# Antibody Fv design against a DUF7716 domain-containing protein from Burkholderiales

Target sequence: MKTYRSVQDLLDELDSLDWDSALFVDHRAWMADPWHAEILLLEGDDELEDVAPGTHLPKIAKSRNMRQLFDMQTFRGIVEFERRRNSTASLADIVFAVNYYREMDDFYDPQD

Starting Fv, numbered sequentially along each chain: VH: QVQLQESGPGLVAPSQSLSITCTVSGFSLTSYVVNWVRQPPGKGLEWLGMISQKGTTRYNSALKSRLSISKDNSKSQVFLKMNSLHTDDTARYYCARLQGNSFAYWGQGTTLTVSS VL: DIVLTQSPASLSASVGETVTITCRASGNIKKELAWYQQKQGKSPQLLVYYAKYLQDGVPSRFSGSGSGTQYSLKINSLQPEDFGSYYCQHIDKSVSTFGGGTKLEIK

Predicted complex (target, then binder):
Amino acid sequence: MKTYRSVQDLLDELDSLDWDSALFVDHRAWMADPWHAEILLLEGDDELEDVAPGTHLPKIAKSRNMRQLFDMQTFRGIVEFERRRNSTASLADIVFAVNYYREMDDFYDPQD
Amino acid sequence: QVQLQESGPGLVAPSQSLSITCTVSGFSLTSYVVNWVRQPPGKGLEWLGMISQKGTTRYNSALKSRLSISKDNSKSQVFLKMNSLHTDDTARYYCARLQGNSFAYWGQGTTLTVSS
Amino acid sequence: DIVLTQSPASLSASVGETVTITCRASGNIKKELAWYQQKQGKSPQLLVYYAKYLQDGVPSRFSGSGSGTQYSLKINSLQPEDFGSYYCQHIDKSVSTFGGGTKLEIK
């Protein structure tokens, strides 16, 4: 497992992260300040399948009051789609696209 | 420069095992997922499986009982093994590197013929 | 698992025509769809990713569109080098699925 102190720190390593992984956050911390919310990365079956009884939530995420933000496939997709849409996308544009996807269950595409 | 190249036995008898090697260059297997895809003559593409950066494998559910994917990071090689071959396993076999959510880099493929 | 249904299975067209190939998903794939071109005897080549973005080096006469379960690849003003086979692809939780393919032949 790995922790990031900010979404910027996560984005700096994004290309090297394991495809078979998922990201977890405290939902309230993310909504209040996504730029500085702690992000937990869990990788592989050993970490992702060690779940709390009666749930699909990993025990380490539950103990930190965290919920899944996205799996790595989805998160990388959101970032890549936004960067292709806007070649000068800022950190704020990326955070907006992430939150748009959480709310709308689709990529942000204003020409759609 | 990113390159992938498959090598294999070419011809194998039914009921035997296949072993194909994907040799990669221009990138590290610790940084990228590699996928296996096959294509029978005159037919479409069929995904076989993948191996992640940390070695996690996923397989086509229809073939899972016969497939094994492994790698040697220090040799830049990914291995596809398939047991209990049938003539239907005759195909061109490709390895491909995942980029984002698609396969941007492919090997040229190697042909396997399964014939008695 | 997601199933991709391509149509048509084969298509004949003349140089200069515009054609559209479709890919229907069995469930919402949220624009996580790629298109590949494969010329006979060659490896597949990525054309479009995330439903609509062209891979570097792909001519602008190609365009992808779609959302939800319905996706299309459009080829404007067909050139001789565009004839071949086309495949859509979706990756879901590390499992990849290809459509059955569309063979585009010269009329």

All structures and binding changes here were computed predictions, and none was measured experimentally.

## Trial 1: lysine in place of light-chain Tyr53

This CDR-L2 mutation was predicted to bind worse than the starting design. Tyrosine had rested against the target's helical residues Phe81 and Arg84. Lysine kept Phe81 and formed a salt bridge with target Asp109, but left Arg84. The charge pair apparently did not make up for the ring.

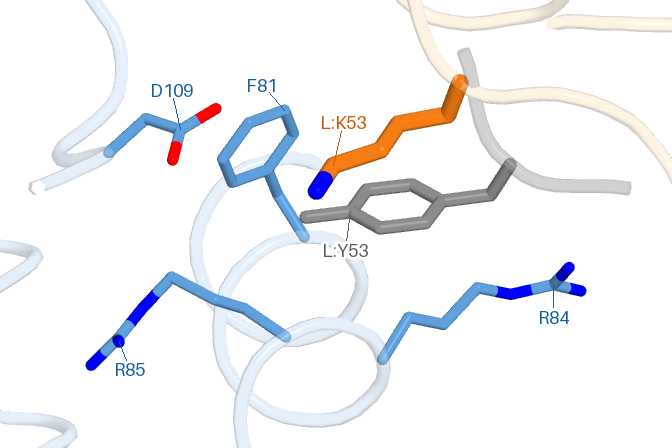
Lysine in place of light-chain Tyr53 near Phe81, Arg84 and Asp109, with the old side chain gray, the new one orange and target residues blue. Throughout, dashed lines are the polar contacts of just the one model drawn; the description keeps to bonds found in a majority of the models.

## Trial 2: glutamate in place of heavy-chain Lys54, lysine in place of light-chain Tyr50, leucine in place of light-chain Ser94

The variant was predicted to bind far worse, and could not be placed reliably on the target. Lys54 had paired with target Glu43, which glutamate would probably repel. Tyr50 had covered target Gly77, Glu80, Phe81 and Phe107, while Ser94 made only glancing contact. No single mutation could be blamed.

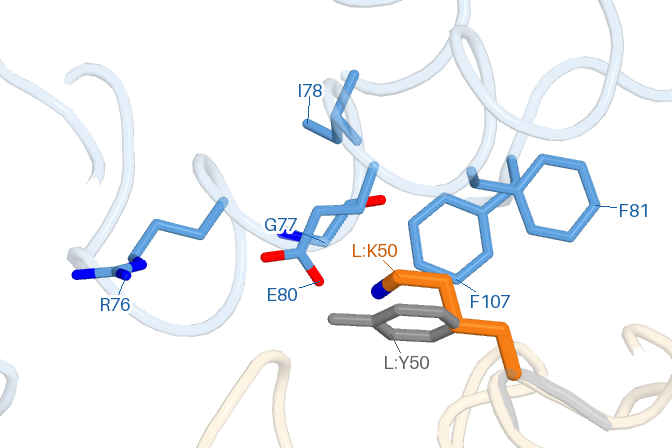
Lysine in place of light-chain Tyr50, overlaid on the earlier pose near target Gly77, Glu80, Phe81 and Phe107.

## Trial 3: aspartate in place of light-chain Tyr53

Predicted binding was far worse, with no dependable model of the complex. Although aspartate might pair with target Arg84, it was probably too short and polar to cover Phe81 as tyrosine had.

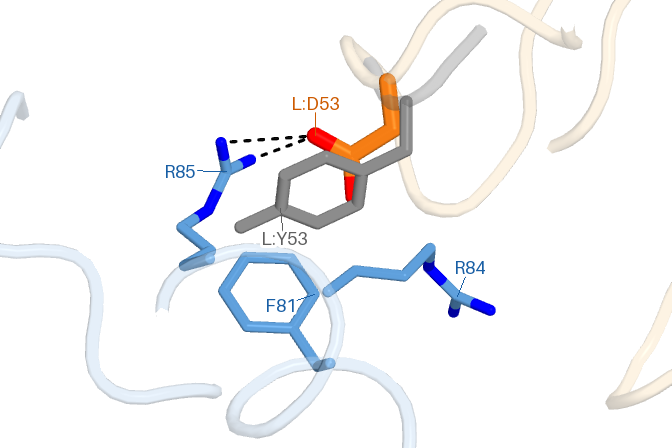
Aspartate in place of light-chain Tyr53, with target Phe81, Arg84 and Arg85.

## Trial 4: histidine in place of heavy-chain Gln53, alanine in place of light-chain Asp56

This pair was predicted to bind far worse, and its position on the target was uncertain. Gln53, in CDR-H2, had hydrogen-bonded to the target backbone at Leu17 and Trp19, and Asp56 had formed a salt bridge with target Arg84. Disturbing either could have mattered.

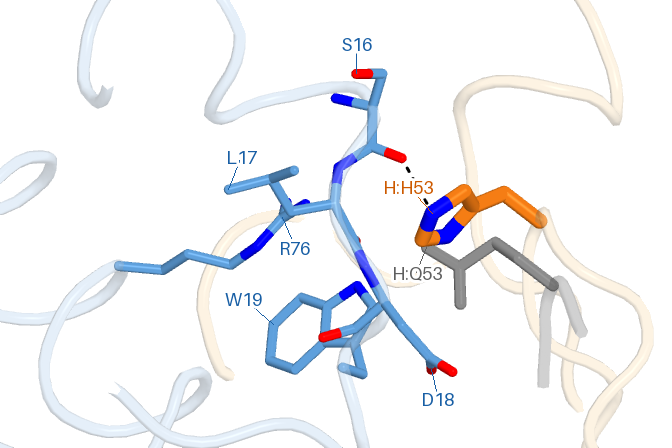
Histidine in place of heavy-chain Gln53, with target Leu17, Asp18 and Trp19.

## Trial 5: phenylalanine in place of light-chain Tyr53

The phenylalanine variant was predicted to bind better and became the current lead. The ring kept target Phe81 and Arg84 and also reached Arg85, although light-chain Tyr49 stopped packing against Arg84. Aromatic rings can lie against both other rings and arginine side chains, and this site seemed not to need the hydroxyl.

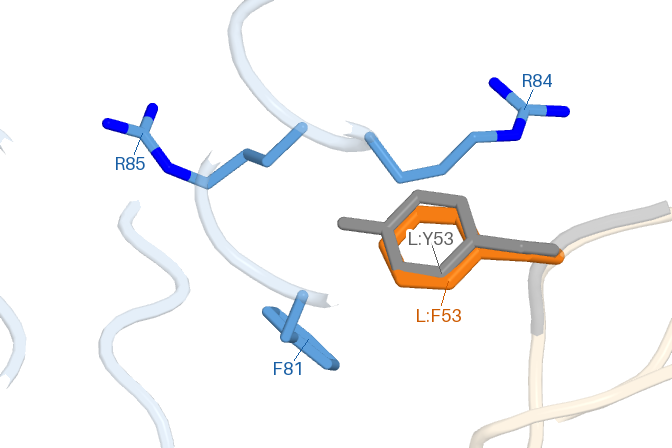
Phenylalanine in place of light-chain Tyr53, with target Phe81, Arg84 and Arg85.

## Trial 6: arginine in place of light-chain Lys31, phenylalanine in place of light-chain Ser96

Together these were predicted to bind better, and both were carried forward. In CDR-L1, arginine retained lysine's salt bridges to target Asp106, Asp109 and Asp112. In CDR-L3, Phe96 met target Trp19, where serine had made no lasting contact. Heavy-chain Met50, Gly100 and Asn101 also engaged Trp19, while light-chain backbone hydrogen bonds to target Gln73 and Arg84 disappeared. Enclosing Trp19 plausibly helped, but neither mutation was tested alone.

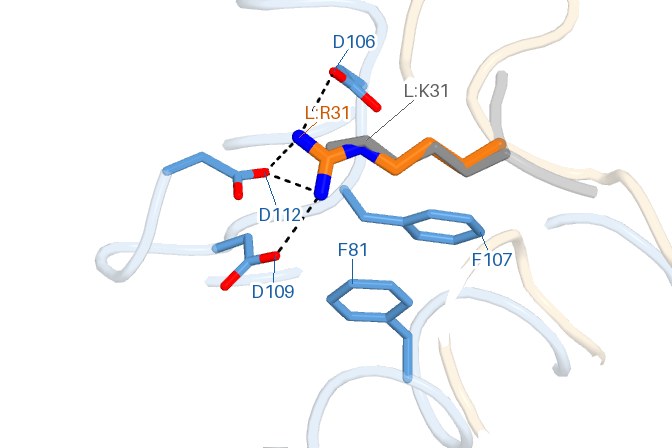
Arginine in place of light-chain Lys31, with target Asp106, Phe107, Asp109 and Asp112.

## Trial 7: proline in place of light-chain Phe53

With proline, the design was predicted to bind far worse than the current lead. It still touched target Phe81 but lost Arg84 and Arg85. Its small, nonaromatic ring probably could not span the patch, and may also have constrained the loop.

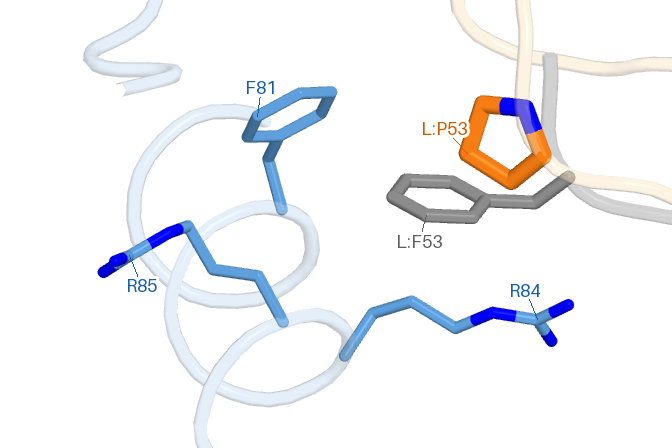
Proline in place of light-chain Phe53, with target Phe81, Arg84 and Arg85.

## Trial 8: glutamine in place of light-chain Phe53

Glutamine was also predicted to bind far worse. Like proline, it kept only target Phe81. That a flexible side chain lost the same arginine contacts suggested that the missing aromatic face was the shared problem.

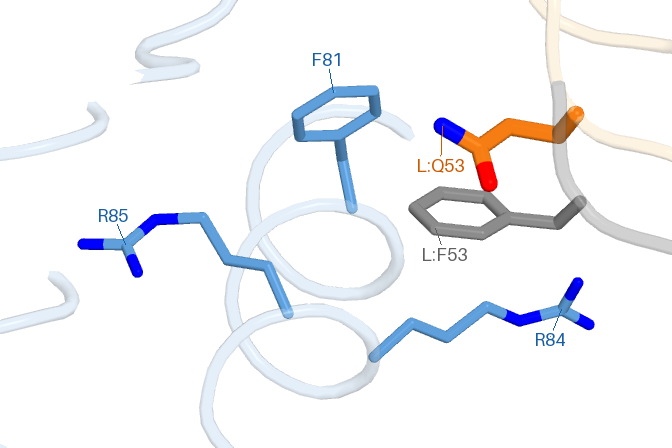
Glutamine in place of light-chain Phe53, with target Phe81, Arg84 and Arg85.

## Trial 9: proline in place of light-chain Arg31, tyrosine in place of light-chain Ser94

The model predicted worse binding for this pair. Proline touched target Asp106 and Phe107 but gave up the salt bridges to that acidic loop. Tyrosine stayed against target Trp19 without serine's hydrogen bonds to Asp20 and Gln73. Both exchanged polar interactions for packing alone, and either could have been costly.

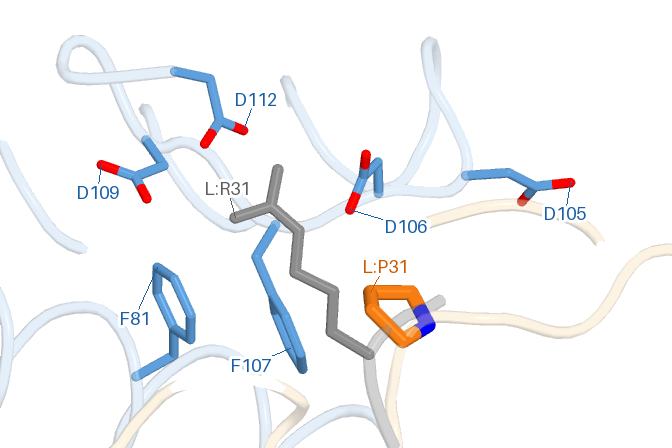
Proline in place of light-chain Arg31, with target Asp106, Phe107, Asp109 and Asp112.

## Trial 10: lysine in place of heavy-chain Val33, alanine in place of light-chain Leu54, lysine in place of light-chain Ser94

This combination was predicted to bind far worse. Lys33 and Lys94 still touched target Trp19 and formed salt bridges with Asp18 and Asp20, respectively, while Ala54 gained a backbone hydrogen bond to target Arg84. However, heavy-chain Ser52 and Gln53 lost hydrogen bonds to the Trp19 loop, and position 94 lost its bond to target Gln73. The long lysines may have crowded a closely fitted site.

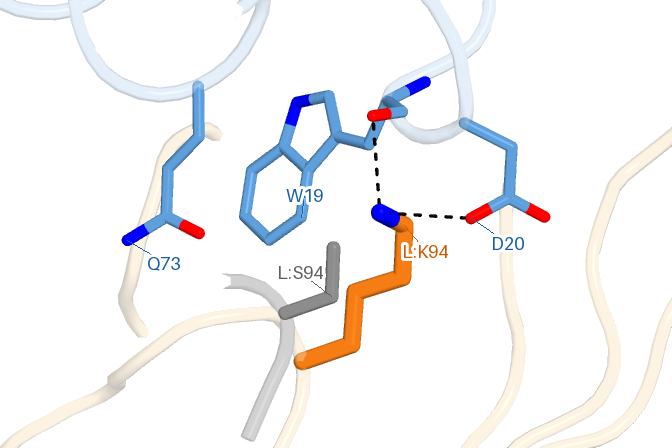
Lysine in place of light-chain Ser94, with target Trp19, Asp20 and Gln73.

## Trial 11: asparagine in place of heavy-chain Gly100

Predicted to bind better, this CDR-H3 variant became the current lead. Glycine's backbone hydrogen bond to target Trp19 was lost, and asparagine only grazed target Glu80. The contacts did not explain the gain.

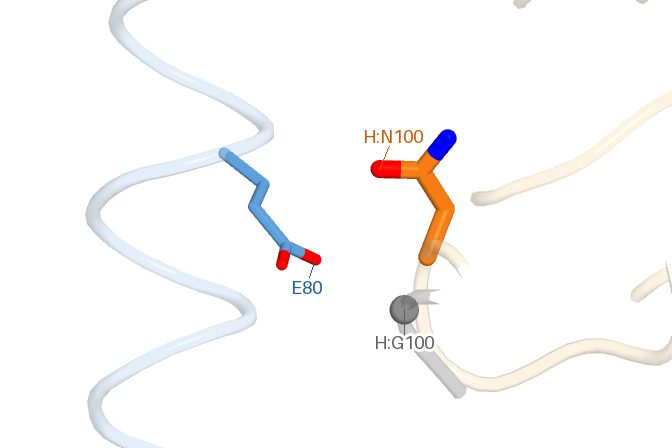
Asparagine in place of heavy-chain Gly100, with target Glu80.

## Trial 12: alanine in place of heavy-chain Val33, aspartate in place of heavy-chain Asn101, glycine in place of light-chain Tyr50

These mutations left the design predicted to bind far worse. Alanine lost valine's contact with target Trp19. Aspartate hydrogen-bonded to target Gln73 but no longer to Trp19. Glycine abandoned tyrosine's broad packing and its hydrogen bond to target Glu80, merely brushing Phe81. Both halves of the interface were thinned at once, so the cause remained ambiguous.

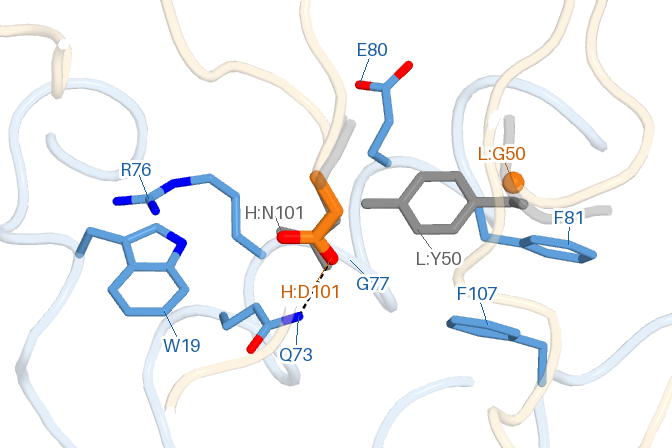
Glycine in place of light-chain Tyr50 and aspartate in place of heavy-chain Asn101, with target Trp19, Gln73, Glu80 and Phe81.

## Trial 13: serine in place of heavy-chain Thr56, serine in place of light-chain Arg31, tryptophan in place of light-chain Lys52

The resulting Fv was predicted to bind worse. Ser56 added a hydrogen bond to target Asp20. Ser31 hydrogen-bonded to target Asp106 but lacked arginine's salt bridges, and Trp52 lost lysine's pairing with target Asp109 and packing on Phe81. Removing positive charge beside the acidic loop was a likely, though not isolated, cause.

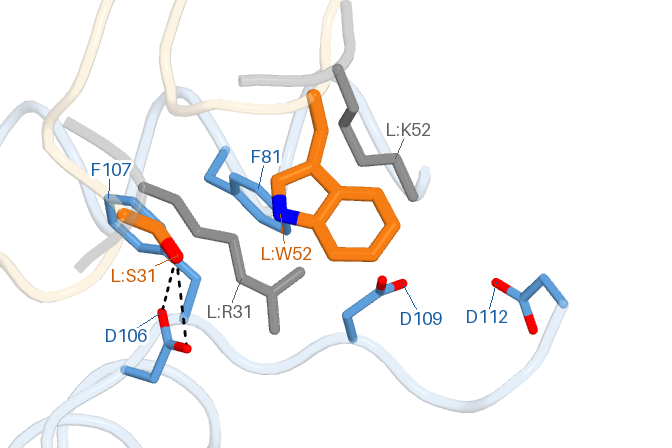
Serine in place of light-chain Arg31 and tryptophan in place of light-chain Lys52, with target Asp106, Asp109 and Asp112.

## Trial 14: tyrosine in place of heavy-chain Arg58

Predicted binding was about the same, so the current lead kept arginine. Its salt bridges to target Asp20 and Asp45 gave way to tyrosine's hydrogen bond and packing with Asp20. Positive charge seemed dispensable at this CDR-H2 position.

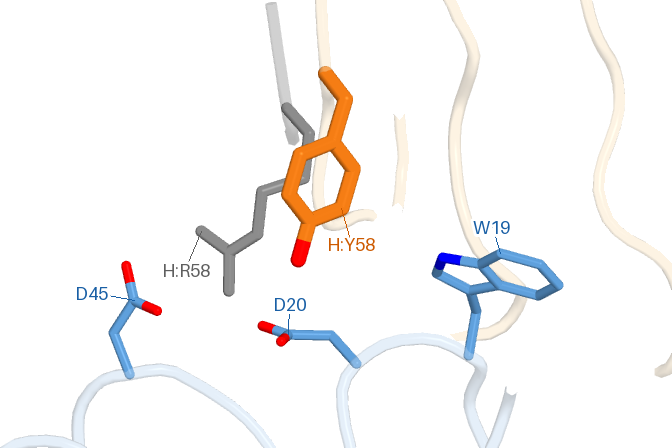
Tyrosine in place of heavy-chain Arg58, with target Trp19, Asp20 and Asp45.

## Trial 15: glycine in place of light-chain Tyr49, threonine in place of light-chain Tyr50

This variant was predicted to bind far worse. Glycine removed the framework tyrosine's hydrogen bond to target Arg84. Threonine still reached target Phe81 and Phe107, but not Gly77 or Glu80, and heavy-chain Asn101 lost its hydrogen bonds too. Tyr50 probably filled the space over the helix at Gly77, although it was never changed alone.

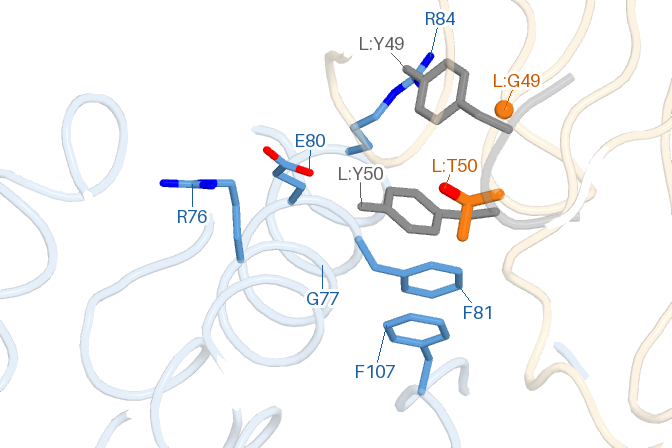
Threonine in place of light-chain Tyr50 and glycine in place of light-chain Tyr49, with target Gly77, Glu80, Phe81 and Arg84.

## Trial 16: phenylalanine in place of light-chain Glu32, tryptophan in place of light-chain Phe53, asparagine in place of light-chain Ile91

The model predicted better binding, and all three mutations entered the current lead. Where glutamate had scarcely engaged the target, Phe32 nestled against Thr74, Gly77, Tyr101 and Phe107. Trp53 preserved the contacts with target Phe81, Arg84 and Arg85. Asn91 made less contact with target Trp19 and Gln73 than isoleucine had, and light-chain Tyr49 lost its hydrogen bond to Arg84. Filling the largely nonpolar patch at position 32 was a plausible explanation, but the credit could not be divided.

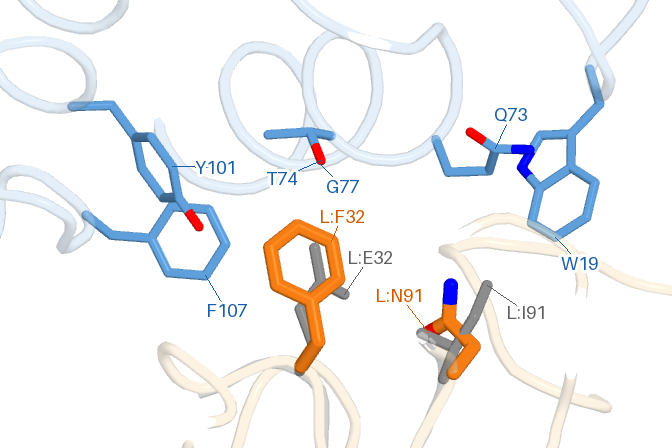
Phenylalanine in place of light-chain Glu32 and asparagine in place of light-chain Ile91, with target Trp19, Gln73, Thr74, Tyr101 and Phe107.

## Trial 17: threonine in place of heavy-chain Lys54

Threonine left predicted binding essentially unchanged and was not adopted. It still packed against and hydrogen-bonded to target Asp18, but lost lysine's salt bridge to Glu43, which therefore appeared to contribute little.

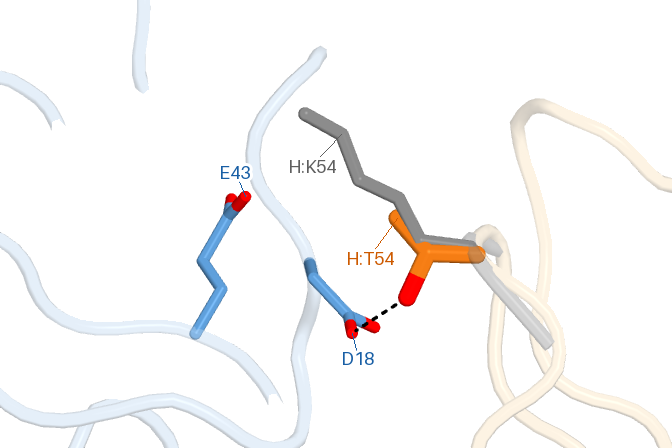
Threonine in place of heavy-chain Lys54, with target Asp18 and Glu43.

## Trial 18: leucine in place of heavy-chain Asn101

This CDR-H3 mutation was predicted to bind far worse. Asparagine had hydrogen-bonded to target Trp19 and the backbone of Gln73, whereas leucine only packed against those residues. New light-chain hydrogen bonds to Gln73 did not compensate. Since the side chains are similar in size, the amide's bonding probably mattered.

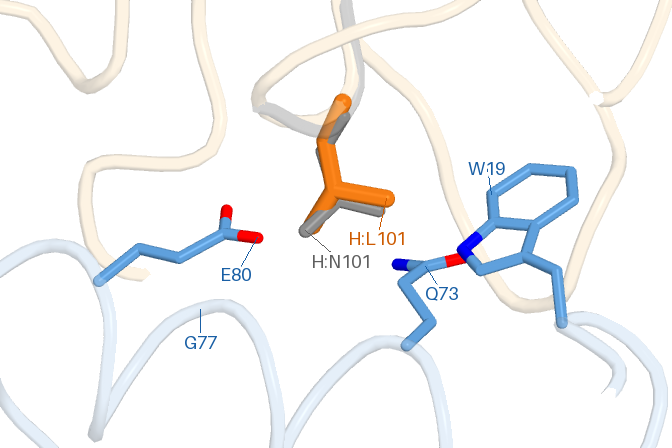
Leucine in place of heavy-chain Asn101, with target Trp19, Gln73, Gly77 and Glu80.

## The final design

The best design came from trial 16 and was predicted to bind far better than the start, with a confidently modelled interface. It carried heavy-chain Asn100 and light-chain Arg31, Phe32, Trp53, Asn91 and Phe96.

Final sequence: VH: QVQLQESGPGLVAPSQSLSITCTVSGFSLTSYVVNWVRQPPGKGLEWLGMISQKGTTRYNSALKSRLSISKDNSKSQVFLKMNSLHTDDTARYYCARLQNNSFAYWGQGTTLTVSS VL: DIVLTQSPASLSASVGETVTITCRASGNIKRFLAWYQQKQGKSPQLLVYYAKWLQDGVPSRFSGSGSGTQYSLKINSLQPEDFGSYYCQHNDKSVFTFGGGTKLEIK

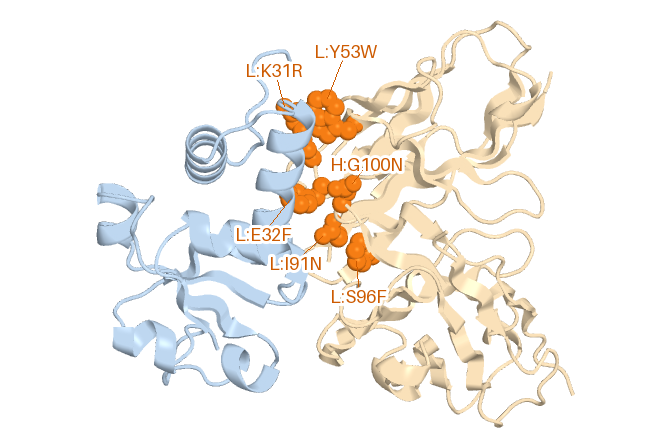
The final complex, with the target pale blue, the binder pale orange and side chains that differ from the start as orange spheres.

## What this target wants from a binder

The predictions favored aromatic side chains along the target helix from Gln73 to Arg85. The clearest case was light-chain position 53, where phenylalanine or tryptophan spanned Phe81, Arg84 and Arg85, while lysine, aspartate, glutamine and proline fared worse. Light-chain Tyr50 and Phe32 covered the surface around target Gly77 and Phe107, though the evidence for them came from combined mutations.

Around target Trp19, the favored designs placed nonpolar heavy-chain Val33, Met50 and Leu98 and light-chain Phe96 alongside precise hydrogen bonders: heavy-chain Ser52, Gln53 and Asn101, and light-chain Ser94. Asparagine at heavy-chain position 100 was also preferred, for unclear reasons. Positive charge at light-chain positions 30, 31 and 52 complemented the acidic loop from Asp105 to Asp112, whereas heavy-chain Lys54 and Arg58 each tolerated a neutral replacement.

The predictions argued against shrinking the aromatic residues, making heavy-chain Asn101 nonpolar, stripping charge from beside the acidic loop, or adding salt bridges at the expense of existing packing and hydrogen bonds.